The target is a bacteriophage protein from Pseudomonadota.

Target sequence: MKNVMVFFNRQQVVVVRVEDGTTTILREYPNGEETHLKIRYAGVHSLTGDHIEFCVAADREITSNEIVEAANKLLK

Starting minibinder sequence: SKSVLEQFLEVLEEFEKSDESTEKVEFEAKNKNEVKELIEYAKELAKDFDIEIFWMLDENGRVIKIEVNLKKKKLN

Structure prediction before any mutation:
Amino acid sequence: MKNVMVFFNRQQVVVVRVEDGTTTILREYPNGEETHLKIRYAGVHSLTGDHIEFCVAADREITSNEIVEAANKLLK
Amino acid sequence: SKSVLEQFLEVLEEFEKSDESTEKVEFEAKNKNEVKELIEYAKELAKDFDIEIFWMLDENGRVIKIEVNLKKKKLN
């Protein structure tokens, strides 16, 4: 199981748990249109030499600052 | 042609000379091994700098982005 931060439809980011082999997350817009969000791997290497690794799926471009802030808030 | 380590060392030299206390720089890496090399080298430098490395891969495992946040350590 892996945690994926999902940035979808400009809504507040949510964390979804999926099987490790999963490559996409299905989401549906309010108008009924469906999209498959590709899961990407990312990480932050902290000041202490420790790091966090996480998954991101988004329907738009997300800045590194926004991703890191979400990871620190939601994934620790 | 420039390796990610060569890019990093050039930036670090300029940062040390600058009046800036923090800096955010993006790098190009050929593959995940170059990301690993940068992270390992950054651990050596953590004595003199506060360093945070953000990286992201595409769905094929290719490096999309490396961002490094540099902060000069405060000495007492």

All structures and binding outcomes here are computed predictions, not experimental measurements.

## Variant 1: K43R+W55L

Binder Lys43 grazes target His45. Binder Trp55 rests against target Ala42, Gly43 and Glu53 and shares a backbone hydrogen bond with Gly43. Is K43R+W55L a weaker or stronger partner for the target?

Result: Far weaker, the prediction suggests, so the starting design stays. The binder can no longer be placed reliably on the target. Losing the broad tryptophan ring is a plausible cause, although neither mutation is tested alone.

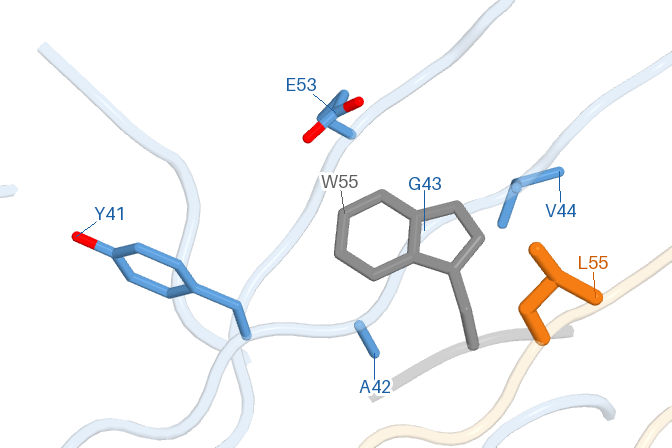
W55L beside target Ala42, Gly43 and Glu53, with the old side chain gray, the new one orange and target residues blue. In every panel, a dashed line is a polar contact in that particular model; the text follows the consensus of the predictions, so the two can differ.

## Variant 2: I53W+E59N

Binder Ile53 pairs its backbone with target His45, and binder Glu59, in a loop, forms a salt bridge with target Lys38. Does I53W+E59N cost us anything in binding?

Result: Yes, predicted binding falls, and neither mutation is kept. Binder Trp53 retains the pairing and adds packing against target His45 and Leu47, but binder Asn59 only skims the target. Either the bulky ring or the loosened loop contact could be responsible.

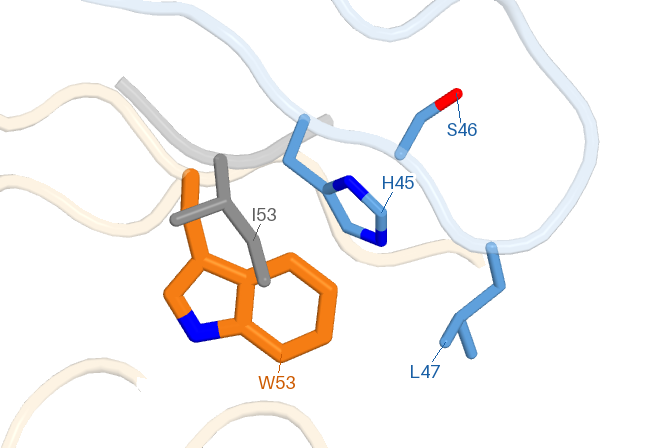
I53W near target His45, Ser46 and Leu47.

## Variant 3: K43E+E59P

Lys43, on the binder's second helix, has little contact with target His45, while binder Glu59 pairs with target Lys38. What would you expect from K43E+E59P?

Result: Expect stronger binding, probably. Both mutations carry forward. Binder Glu43 packs against target His45 and hydrogen-bonds to it, and binder Pro59 trades the salt bridge for packing against target Arg40. A carboxylate can accept a hydrogen bond from histidine, and proline may steady the loop, so either could contribute.

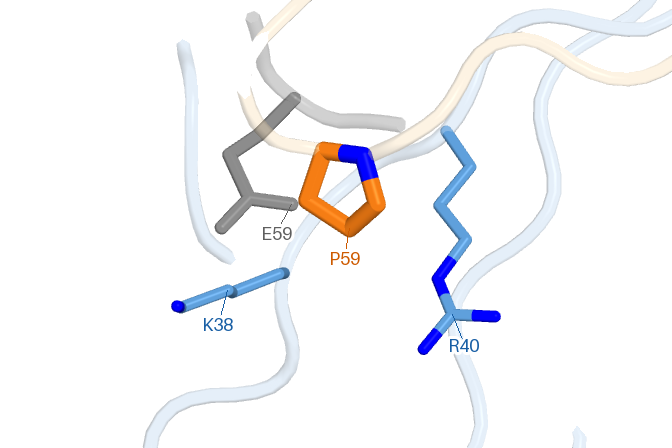
E59P near target Lys38 and Arg40.

## Variant 4: L57D

Leu57, on the binder's second strand, leans on target Tyr41 and pairs with its backbone. Is binding lost with L57D?

Result: No, it is predicted to improve, and the mutation is kept. Binder Asp57 preserves those contacts, its side chain hydrogen-bonds to the backbone of target Tyr41, and its own backbone bonds to target Arg40. A short polar side chain probably helps by satisfying a backbone group that leucine cannot.

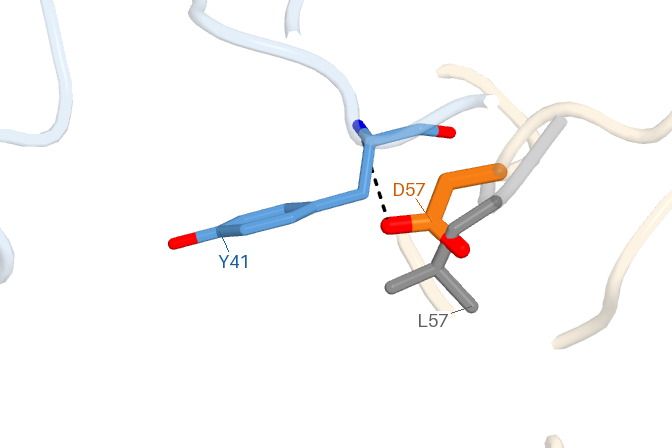
L57D beside target Tyr41.

## Variant 5: E23K+E52R+D57Y

Binder Glu23 has no lasting target contact, binder Glu52 lies against target Val44, and binder Asp57 bonds to target Arg40 and Tyr41. Compare E23K+E52R+D57Y with the best design so far: which binds more tightly?

Result: The variant, by prediction, so all its mutations carry forward. Binder Arg52 packs against target Val44 and Val68 and hydrogen-bonds to Ser64 and Asn65 on the target's helix. In the binder, Lys23 stays uninvolved and Tyr57 loses the bonds aspartate had added. Arginine's long reach is therefore the likeliest source of the gain, though it is not isolated.

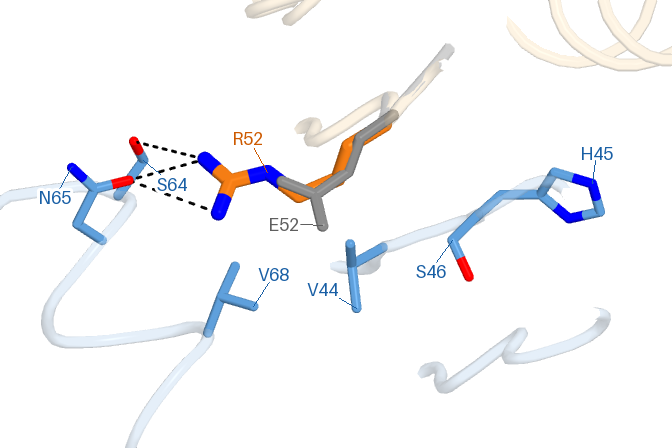
E52R near target Val44, Ser64, Asn65 and Val68.

## Variant 6: I39L+A42Y+E67T

Binder Ile39 sits against target His45, binder Ala42 just reaches target Leu47, and binder Glu67 hydrogen-bonds to target Ser64. How would you characterise binding after I39L+A42Y+E67T?

Result: Severely impaired in the prediction, and the variant is dropped. Binder Leu39 still meets target His45, and binder Tyr42 packs against target His45 and Leu47. However, the binder loses hydrogen bonds to target Ser64, the His45 side chain and the Leu47 backbone. Tyrosine may crowd the interface, and threonine may be too short to replace glutamate.

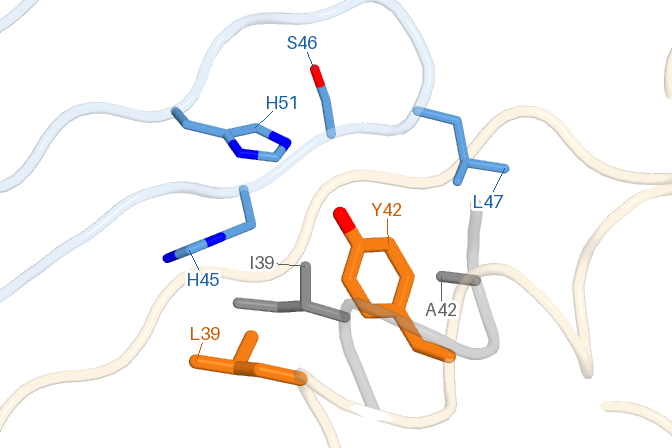
A42Y+I39L near target His45, Leu47 and His51.

## Variant 7: E43K+Y57K

Binder Glu43 hydrogen-bonds to target His45 and touches target Leu47. Binder Tyr57 packs and pairs with target Tyr41. Is E43K+Y57K a weaker or stronger partner?

Result: Weaker, as modelled, so neither mutation stays. Binder Lys57 keeps the tyrosine's contacts, but binder Lys43 loses the bond to target His45, and binder Ile51 no longer pairs with target Leu47. Lysine cannot accept a hydrogen bond as glutamate does, which may explain part of the decline.

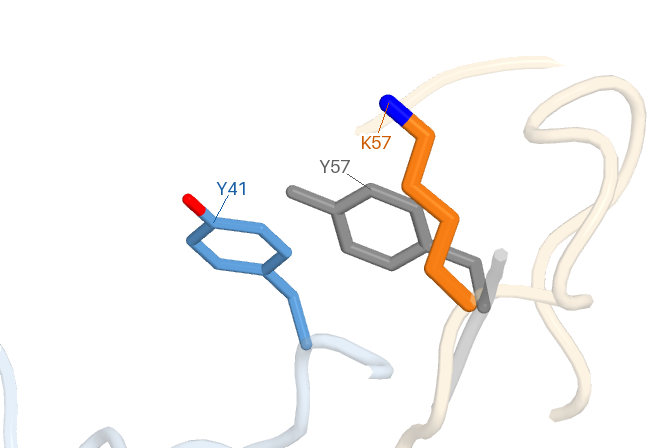
Y57K beside target Tyr41.

## Variant 8: Y57D+L70I

Binder Tyr57 still lies against target Tyr41, while Leu70, on the binder's third strand, makes no persistent target contact. Does Y57D+L70I cost us anything in binding?

Result: No, it gains predicted binding, and both mutations carry forward. Binder Asp57 restores the hydrogen bonds to target Arg40 and the Tyr41 backbone, while binder Ile70 remains outside the interface. Aspartate probably drives the gain, as in variant 4, though an effect of Ile70 within the binder cannot be excluded.

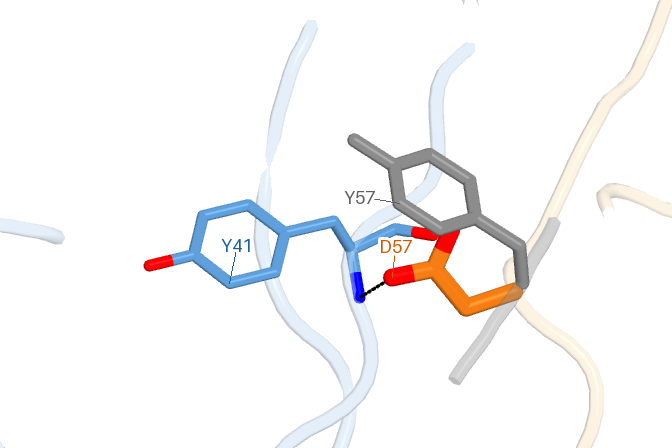
Y57D beside target Tyr41.

## Variant 9: I51M+I53R

Binder Ile51 packs against target Leu47 and pairs with its backbone, and binder Ile53 pairs with target His45. What would you expect from I51M+I53R?

Result: Expect much weaker binding. Both isoleucines stay. The pairing survives, and binder Arg53 adds contacts with target His45, but binder Glu43 loses its bond to that histidine. The salt bridge from binder Lys32 to target Glu53 also disappears. Branched isoleucines favor strands, so flexible replacements may unsettle the binder's own packing.

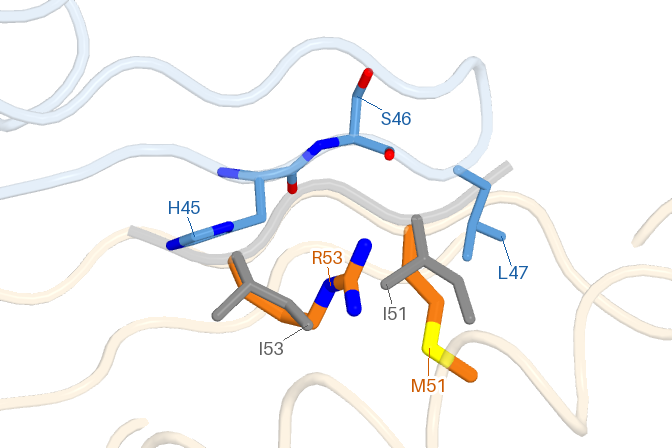
I53R+I51M near target His45, Ser46 and Leu47.

## Variant 10: E43S+F54Q+E67Q

Binder Phe54 nestles against Ser64, Ile67 and Val68 of the target's helix. Binder Glu43 and Glu67 hydrogen-bond to target His45 and Ser64, respectively. Is binding lost with E43S+F54Q+E67Q?

Result: Yes, predicted binding declines sharply, and nothing is kept. Binder Gln54 touches target Val44 and Ser64 but leaves Ile67 and Val68. The glutamates' hydrogen bonds vanish, as do those of binder Arg52. Polar glutamine probably suits this hydrophobic patch poorly, though every mutation may share the cost.

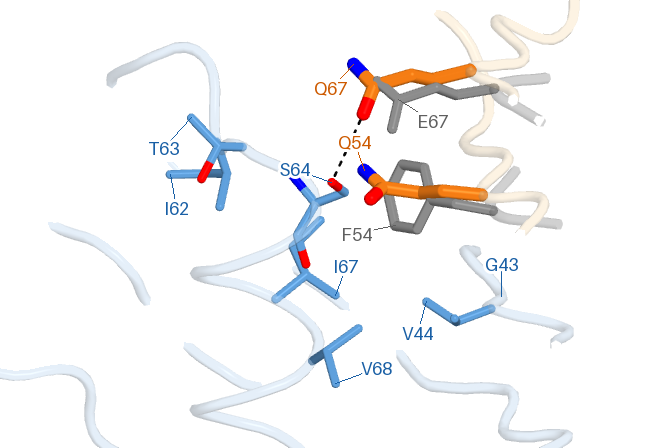
F54Q+E67Q near target Val44, Ser64, Ile67 and Val68.

## Variant 11: D57S+D58E

Binder Asp57 bonds to target Arg40 and Tyr41, and binder Asp58 brushes target Arg40. Compare D57S+D58E with the best design so far: which binds more tightly?

Result: Neither, as the predictions look about equivalent, and the aspartates stay. Binder Ser57 keeps the hydrogen bonds while giving up packing against target Tyr41, and binder Glu58 remains peripheral. This suggests that hydrogen bonding matters more than negative charge at position 57.

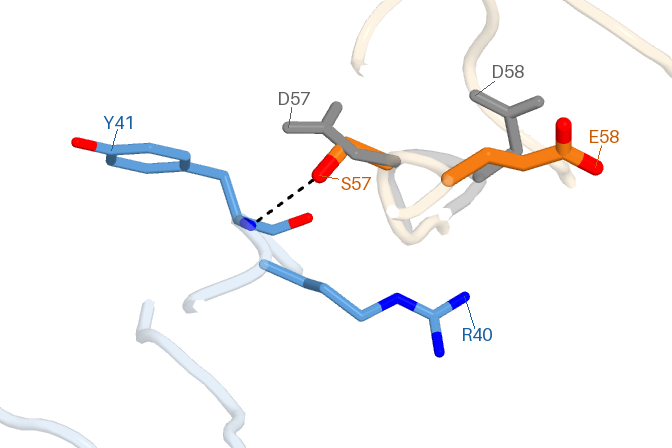
D57S+D58E near target Arg40 and Tyr41.

## Variant 12: K32R+A46F

On the binder's second helix, Lys32 forms a salt bridge with target Glu53, and Ala46 lightly contacts target Leu47. How would you characterise binding after K32R+A46F?

Result: Impaired, by prediction, so the variant is set aside. Binder Arg32 keeps the salt bridge and binder Phe46 presses against target Leu47. Meanwhile, binder Trp55 loses packing with target Val44 and His51, and binder Met56 with target Val56. The added bulk may shift the central strand's fit.

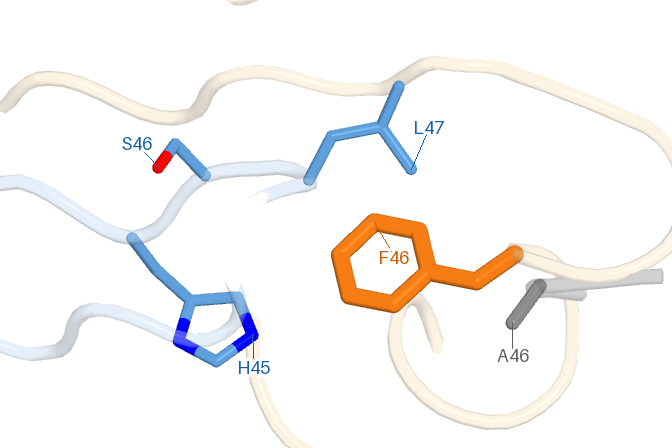
A46F near target His45, Ser46 and Leu47.

## Variant 13: E43K+I51V+R52K

Binder Glu43 bonds to target His45, binder Ile51 pairs with target Leu47, and binder Arg52 bonds to target Ser64 and Asn65. Is E43K+I51V+R52K a weaker or stronger partner?

Result: Weaker, the prediction indicates, and the best design so far stands. All those hydrogen bonds are lost, although binder Val51 still rests on target Leu47. Binder Lys52 makes only faint contact, suggesting that positive charge cannot replace arginine's reach and bonding geometry. The individual costs remain unresolved.

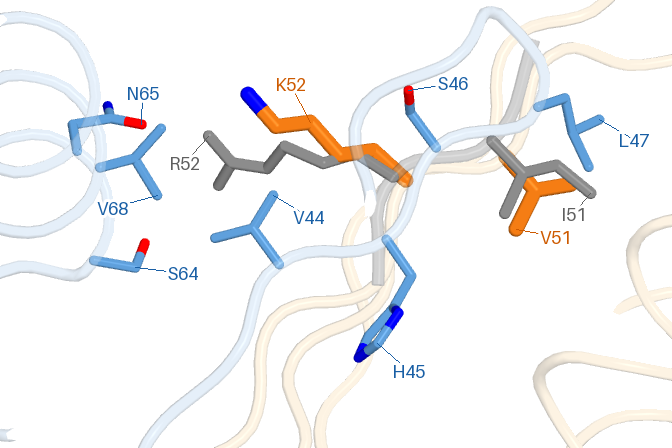
R52K+I51V near target Val44, Leu47, Ser64 and Asn65.

## Variant 14: I51Q+R52L+W55S

Binder Ile51 engages target Leu47, binder Arg52 reaches the target's helix, and binder Trp55 covers target Ala42, Gly43, Val44, His51 and Glu53. Does I51Q+R52L+W55S cost us anything in binding?

Result: Yes, a great deal of predicted binding is lost, and the variant is discarded. No dependable bound arrangement emerges, so new contacts cannot be read. Variant 1 also removes Trp55 and behaves this way, pointing to the ring as an anchor without proving it.

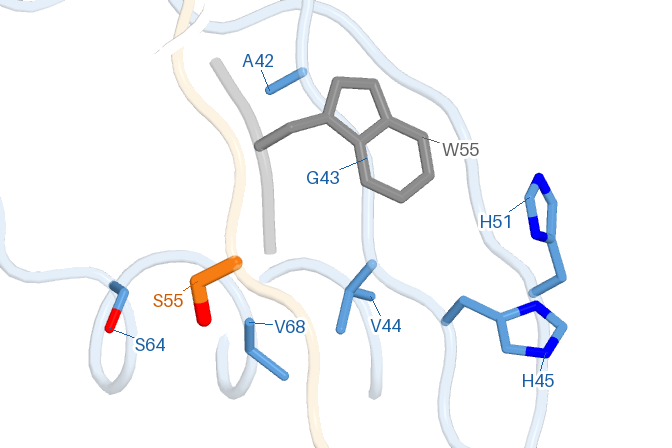
W55S, with the variant laid onto the earlier design's pose, near target Ala42, Gly43, Val44 and His51.

## Variant 15: I39H+A42L+F54Y

Binder Ile39 meets target His45, binder Ala42 grazes target Leu47, and binder Phe54 packs against target Ser64, Ile67 and Val68. What would you expect from I39H+A42L+F54Y?

Result: Expect far weaker binding. None of these mutations carries forward. Binder His39 hydrogen-bonds to target His45, while binder Glu43 loses its contacts. Binder Tyr54 gains target Ala42 and the target's own Phe54 but leaves Val68. Competition for the histidine, crowding at position 42 or the added hydroxyl could each contribute.

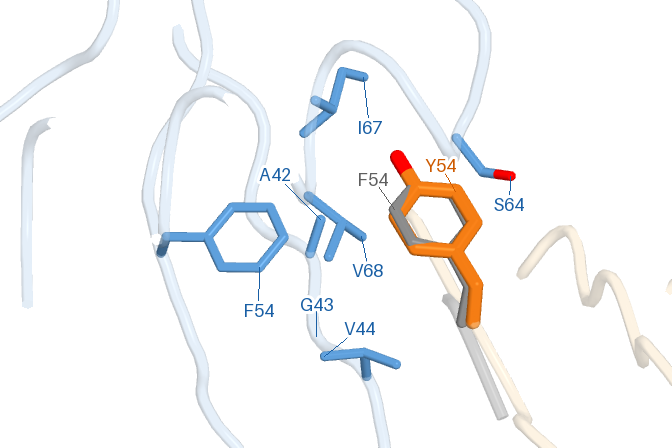
F54Y near target Ala42, Phe54, Ser64, Ile67 and Val68.

## Variant 16: D57K

Binder Asp57 packs against target Tyr41 and hydrogen-bonds to both it and target Arg40. Is binding lost with D57K?

Result: Yes, predicted binding declines, so aspartate stays. Binder Lys57 retains only the backbone pairing with target Tyr41. Its long, positive side chain probably cannot satisfy that backbone as aspartate or serine does, and target Arg40 may repel it.

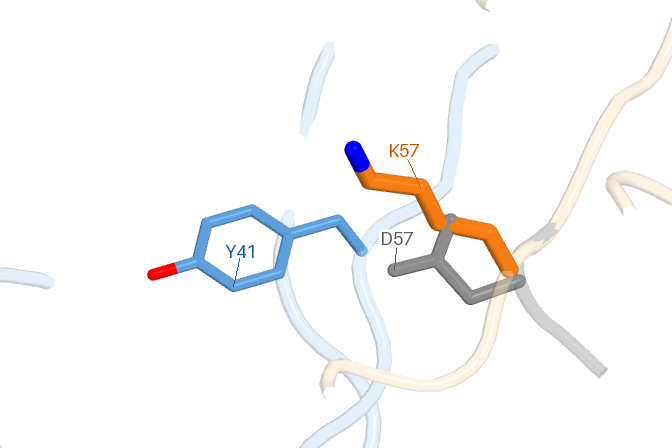
D57K beside target Tyr41.

## The final design

Variant 8 is the best overall and is predicted to bind far better than the start, with a confidently modelled interface. It carries E23K+K43E+E52R+L57D+E59P+L70I.

Final sequence: SKSVLEQFLEVLEEFEKSDESTKKVEFEAKNKNEVKELIEYAEELAKDFDIRIFWMDDPNGRVIKIEVNIKKKKLN

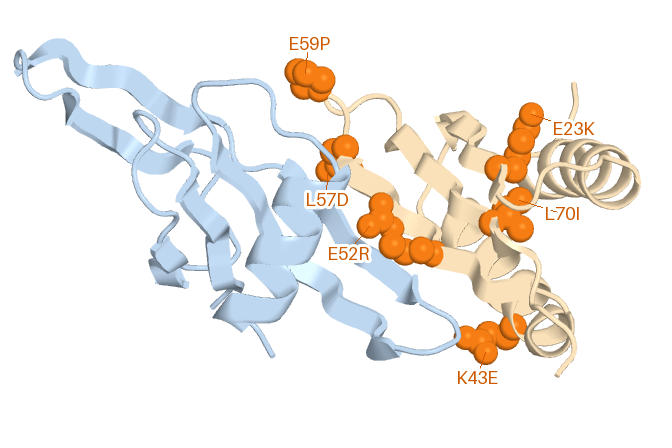
The whole final complex, with the target pale blue, the binder pale orange and side chains that differ from the start as orange spheres.

## What this target wants

The predictions favor a binder strand, positions 51 to 57, paired with the target's backbone from Tyr41 to Leu47. Binder Trp55 appears to anchor it over target Gly43, while binder Phe54 and Met56 supply hydrophobic packing around target Ile67. Isoleucine is favored at binder positions 51 and 53.

Around this core, the predictions favor well-placed polar groups. The clearest case is binder position 57, where aspartate, or apparently serine, bonds to the backbone of target Tyr41. Evidence from combined mutations supports binder Arg52 and Glu67 facing target Ser64, binder Glu43 and the hydrophobic Ile39 beside target His45, and binder Pro59 against target Arg40.

The same predictions argue against lysine at binder positions 43, 52 and 57, replacing the aromatics at 54 and 55, and enlarging the alanines at 42 and 46. Added contacts seem to help only when the central packing and hydrogen bonds largely survive.